An aspartate, set in a short run of polar loop residues, was the most distinctive feature of the site this nanobody addressed on a TLDc domain-containing protein from Bdelloidea. The site also took in a patch of strand residues and a second stretch of loop. All structures and binding outcomes here were predicted by computation, and none was measured.

The target sequence: MRGGTLLCADYQMKLNDFYGNARQKWKLIYKGTEDGFSGEDFHRCSDNEGPTMTIIQTKDDNYLFGGYSEISWKRDGYFRRDPAAFLFTLTNAHGIQPTKFFKNSDDTFSVGHTKNSGPYFGGVVQDEKHLCDFRICNNAHILQGSTSDFPTAYIDTTEKGERLFAGEKNFLVEEIEVYKLEDEDKEEAQNEDEETLENKDEDEAENEDEDGSDR

The starting nanobody: EVQLVESGGGLVQPGGSLRLSCAASGFTDSNDSAGWFRQAPGQEREFVAWILSSGGSTYYSDSAKGRFTISRDNAKNTVYLQMNSLKPEDTGVYFCAKFDINLETLRSYLSWGQGTQVTVSS

This is the structural model for those sequences.
């Protein structure tokens, strides 16, 4: 992972194993200590950048965890399904080895595209209540609004629950890093794009009707 | 309430195969994601395999990859684990698990079956 400081080589290799390609290259696009910790700073750097890998370091204990989102981040206020999304822990309060957490259902939300906060993974929504697997609040380095209700939309194979990621339900953040897929890996993206051929059938129908957008 | 009943366990020689089944009552829609965990005596329960409700994405532990295959038959409300190339280290009680949500708390949790014994020994 090029440009960041959070991950040693072993953890970079482990995240590529979780992603499914040992040779995948990543480029840093957001770092909280360099770009700012506000939700606006996160979205300014990370929105509309395609698939991303997000890494969170907790304050004091320096636990490392995060998530992958295949769809682009946005700040339009919607919660989105992304079947390719996953979460992970690299270091934690429980001594658990690096672990990938996959989606628990096709019907739960994978990410929240909130307007005023940082990365939001999960969740479950009913009757105006929103629970997240984890979310990073605005100015998370000084505000205690970052939290986990894990598990909600991702399966907890460790059974440690909401204390898995940060050791406690609410936490402060020391650092955030967001990485995007490196453009020079187009051949791998094309090898995965047997979906592109299938999506092409859907998208070509849409593209042939350019006047279908009514903005 | 969901009830899960595992079957297909038994004694098998190293290199052998078994097929586990998990039949569920109360799987009334296609949203029921499910999978398998196992537990050897004196050890913590460990993840083996998971399959999403639509029969789509599957996930395996490192020890299961390449040897085990999870599948489901939605018409029968049944999840299967095909286990090939079995090793003594695969010995344990295999539990079926199903994803669920507590509607009062919105917390997700796993519902568990009673388990089926798998023993791999020469």

Numbering runs sequentially along each chain rather than by an antibody scheme. In the starting model, CDR1 and CDR2 met the target loop from Phe102 to that aspartate, Asp106. CDR3 touched the same loop, the strand patch from Val124 to Leu131, and the second stretch from Asp149 to Glu162. Framework residues Phe37 and Phe47 rested on target Thr157 and Phe102, respectively.

The first mutant was S54K+I101L. Ser54 in CDR2 had hydrogen-bonded to target Asp106, while Ile101 in CDR3 had no consistent partner. Computed binding went up, and both mutations were carried forward. Lys54 lay against Asp106, bonded to it through the backbone and formed a salt bridge with target Asp107. Leu101 reached target Val124, and the backbone of binder Gly55 also bonded to Asp106. Charge pairing and hydrophobic contact were both plausible contributors, but their shares could not be separated.

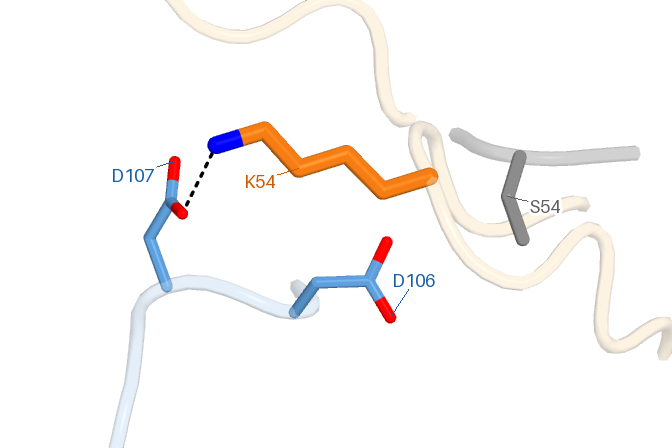
S54K beside target Asp106 and Asp107, with the old side chain in gray, the new one in orange and target residues in blue. In every panel, a dashed line is a polar contact in that particular model; the text goes by what most predictions agree on, which may be fewer bonds.

F99A+R107K changed two CDR3 residues. Phe99 had rested on target Asn104, Ser105 and Thr108, while Arg107 touched target Asp149 and paired with Glu162, close to the like charge of Lys169. The predicted effect was negative, and the pair was dropped. Lys107 kept the Asp149 and Glu162 contacts, but Ala99 had no stable partner. Binder Trp50 and Ser53 lost hydrogen bonds to the polar loop, though Trp50 and Leu110 gained some packing. Removing the ring may have loosened the fit around that loop.

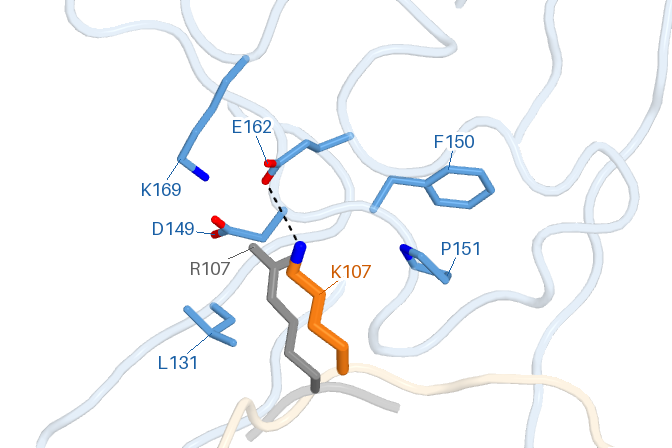
R107K with target Asp149, Glu162 and Lys169 among its neighbors.

L101Y put tyrosine where the CDR3 leucine had touched target Val124. The calculation strongly disfavored it. The nanobody could no longer be placed reliably, so there were no new contacts to read. Perhaps the larger, polar-tipped ring did not fit where leucine had.

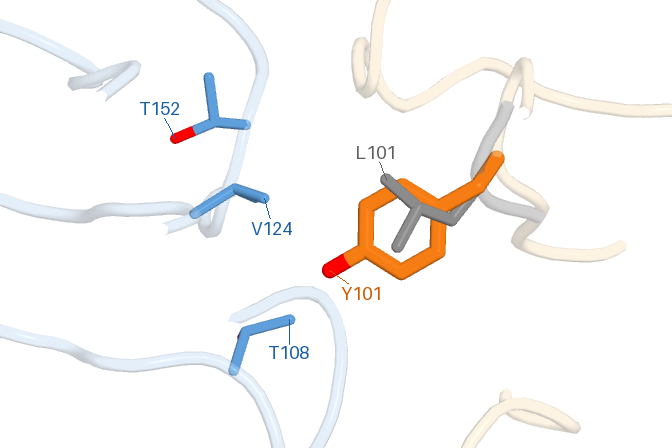
L101Y near target Thr108, Val124 and Thr152.

K54Y replaced the CDR2 lysine that lay on target Asp106 and paired with Asp107. This mutant was expected to be a much weaker binder, and Lys54 stayed. No trustworthy complex emerged, but tyrosine would have removed the positive charge and set a bulky ring against two carboxylates.

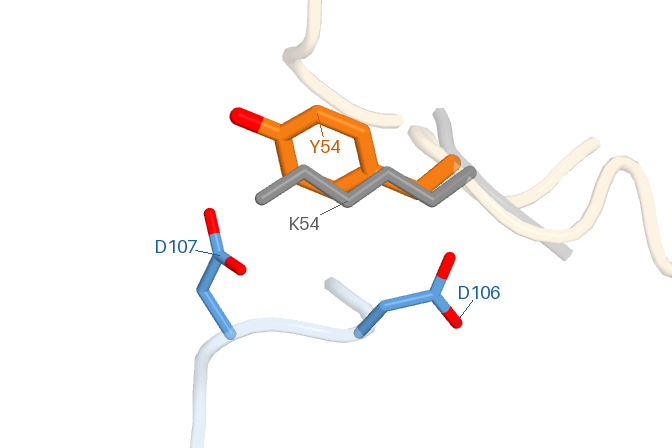
K54Y next to target Asp106 and Asp107.

In L103I+L110E, both original CDR3 leucines had made only glancing contact, Leu103 with target Gln126 and Leu110 with target Ile155. Computed binding fell steeply, and neither mutation was kept. The binding geometry became uncertain. A charge beside hydrophobic Ile155 could have been costly, as could a β-branched residue within CDR3, and neither was tested alone.

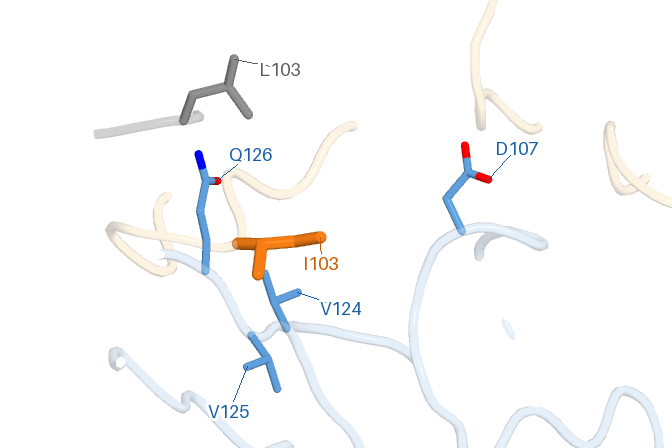
L103I, overlaid on the earlier design's pose, near target Asp107, Val124, Val125 and Gln126.

S33Y enlarged a CDR1 serine that sat against target Ser105. It was predicted to be very harmful and was discarded. The model settled on no dependable arrangement, possibly because there was too little room for a ring so close to the polar loop.

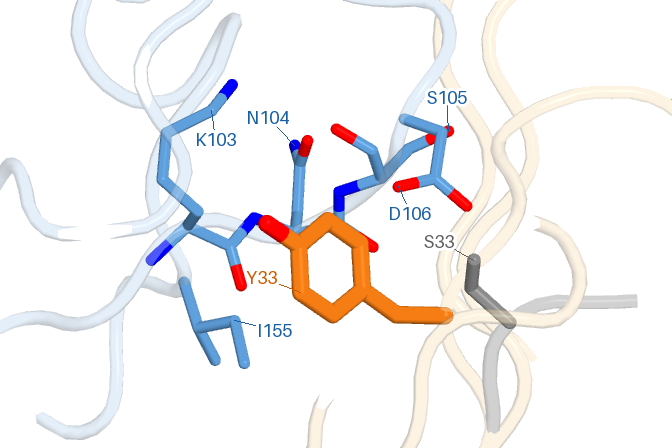
S33Y, overlaid on the earlier design's pose, with target Lys103 through Asp106 and Ile155.

L52F+Y59F altered CDR2. Leu52 had contacted target Ser105 and Asp106, while Tyr59 lay on target Phe102 and Lys103 and hydrogen-bonded to the backbone of Pro83. The predicted effect was strongly negative, so both originals stayed. Without a credible complex, the cause remained open: crowding at position 52, loss of the tyrosine hydroxyl, or both.

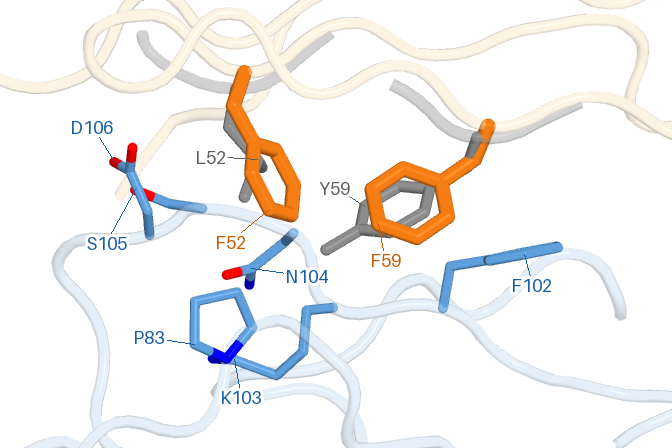
L52F+Y59F beside target Pro83 and the loop from Phe102 to Asp106.

R107K was then made alone, at the CDR3 arginine that touched target Asp149 and paired with Glu162 near Lys169. It was favored by the calculation and joined the best design so far. Lysine preserved the packing and the salt bridge without the close approach to Lys169, which suggested reduced repulsion. The result also pointed to F99A as the damaging half of the earlier pair.

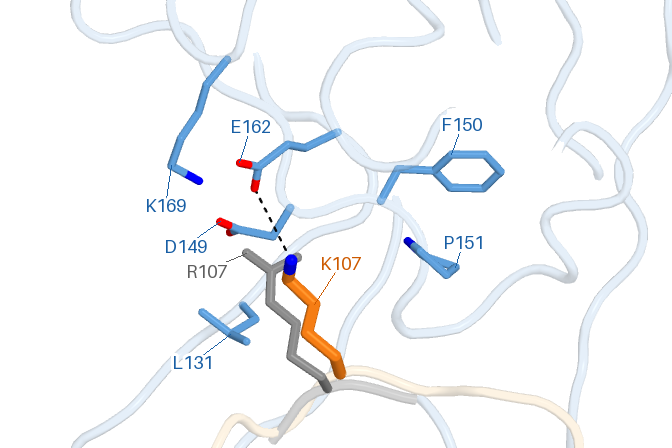
R107K among target Leu131, Asp149, Phe150, Pro151, Glu162 and Lys169.

F99K+L101F replaced the CDR3 ring that covered target Asn104, Ser105 and Thr108, along with the leucine on target Val124. A far weaker binder was expected, and the mutant was set aside. Its placement on the target was unresolved. Either mutation could have been responsible, since losing the ring at 99 and adding one at 101 had each been disfavored before.

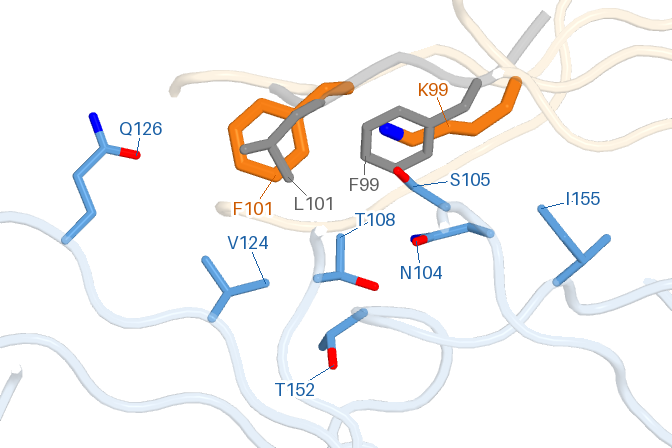
F99K+L101F with nearby target residues including Asn104, Ser105, Thr108 and Val124.

E104D shortened a CDR3 glutamate that only brushed target Lys129. Computed binding went down sharply, and the glutamate was retained. Binder Asp104 brushed the same lysine, so the contacts did not explain the loss.

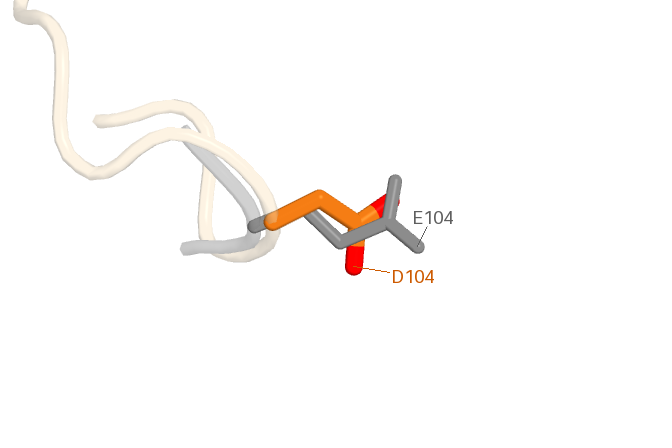
E104D in the binder, with no target residue near enough to be drawn.

L106G removed the CDR3 side chain nestled against target Val124, Gln126, Lys129 and Leu131. The mutation was heavily disfavored by the calculation and was not kept. Glycine scarcely reached the patch, and binder Asp62 came near the like charge of target Asp17. New hydrogen bonds from binder Leu103 and Lys107 apparently could not make up for the lost nonpolar packing.

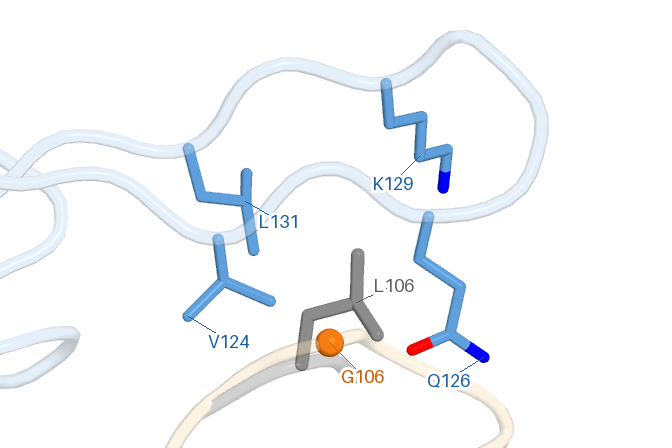
L106G against target Val124, Gln126, Lys129 and Leu131.

N31H changed a CDR1 asparagine that hydrogen-bonded to target Ser105 and touched Asp107. It was predicted to be harmful, so Asn31 remained. Histidine made no lasting contact, suggesting that the compact amide suited this loop's geometry better.

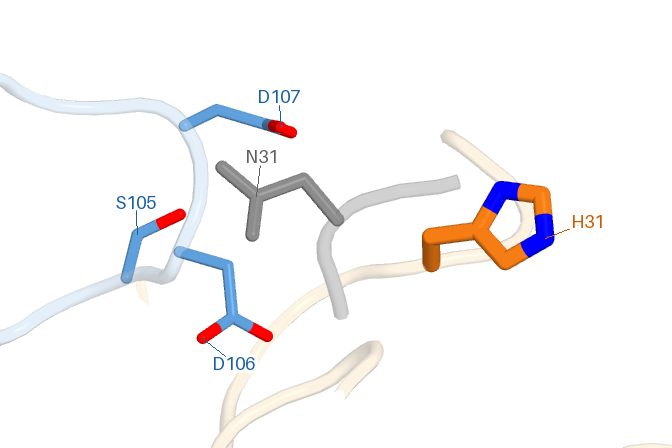
N31H beside target Ser105, Asp106 and Asp107.

G55S added a side chain to a CDR2 glycine that, in the best design so far, only grazed target Asp106. Computed binding rose markedly, and the mutation was carried forward. Ser55 hydrogen-bonded to Asp106 through both backbone and side chain. Its small hydroxyl probably helped CDR2 cradle the carboxylate without crowding it.

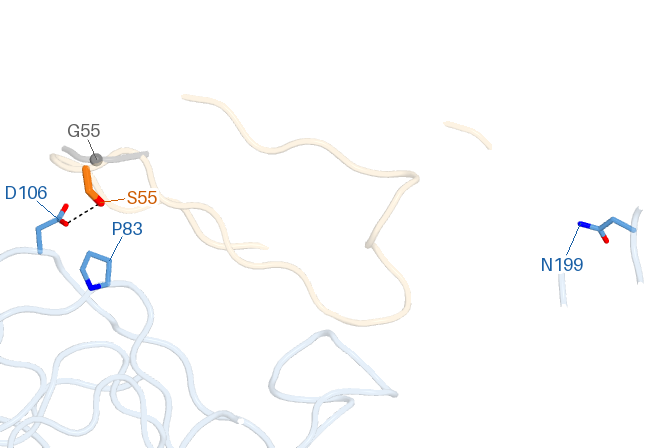
G55S with target Pro83, Asp106 and Asn199.

F99L put an aliphatic side chain in place of the CDR3 ring on target Asn104, Ser105 and Thr108. The predicted effect was negative, and phenylalanine stayed. Leu99 reached only Asn104, binder Leu101 lost target Val124, and binder Ser53 lost its bond to Asp106, despite gains at binder positions 33, 54 and 107. As with alanine, the likely problem was too little surface to span the loop.

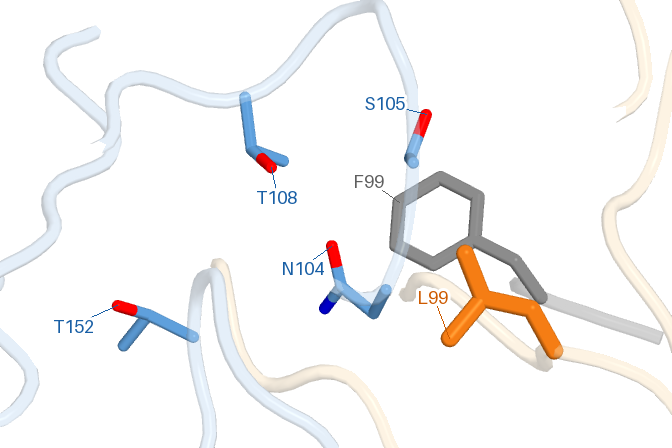
F99L near target Asn104, Ser105, Thr108 and Thr152.

K54H exchanged the CDR2 lysine that contacted target Asp106 and formed a salt bridge with Asp107. This mutant was expected to be a weaker binder and was not adopted. His54 kept the Asp106 contacts but lost the salt bridge. Together with the tyrosine result, that suggested a need for a flexible, positively charged side chain here.

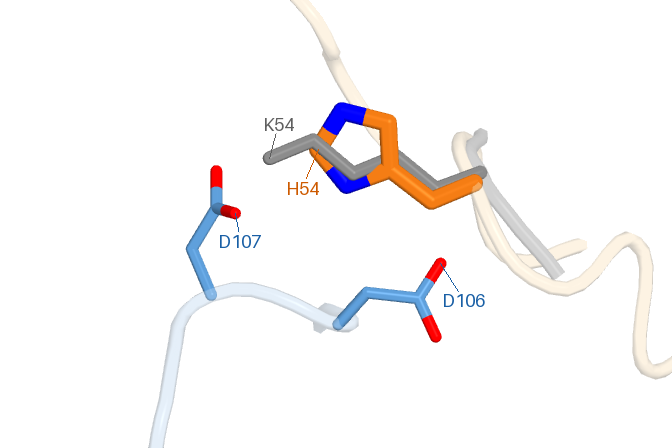
K54H alongside target Asp106 and Asp107.

The best design overall was S54K+G55S+I101L+R107K, with a confidently modelled interface and predicted binding far above that of the starting nanobody.

Its sequence: EVQLVESGGGLVQPGGSLRLSCAASGFTDSNDSAGWFRQAPGQEREFVAWILSKSGSTYYSDSAKGRFTISRDNAKNTVYLQMNSLKPEDTGVYFCAKFDLNLETLKSYLSWGQGTQVTVSS

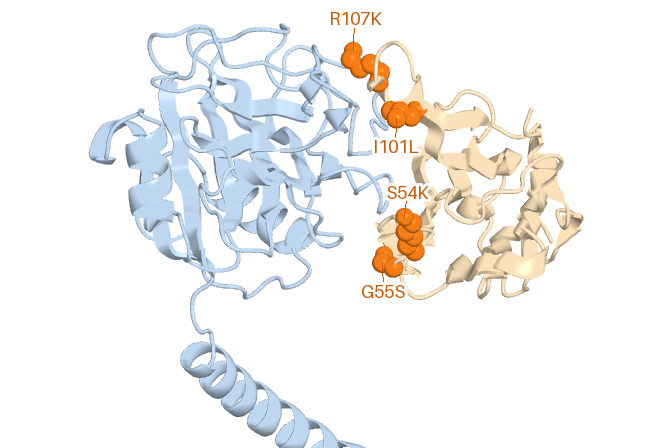
The whole final complex, with the target in pale blue, the binder in pale orange and the side chains that differ from the start as orange spheres.

For this target, the predictions favored a CDR2 matched to the acidic loop, with serine at binder position 55 to hydrogen-bond to target Asp106 and lysine at 54 to pair with Asp107. In CDR3 they favored phenylalanine at 99 across the polar loop, leucine at 106 on the strand patch, and lysine over arginine at 107, between target Glu162 and Lys169. Leucine at 101 fitted against target Val124, although its benefit over isoleucine was never isolated.

They also favored keeping binder Asn31, Ser33 and Glu104 and, on the evidence of paired mutations only, Leu52, Tyr59, Leu103 and Leu110. The changes to avoid were trimming the hydrophobic side chains at 99 and 106, giving up the charge at 54, and introducing rings at 31, 33, 54 or 101.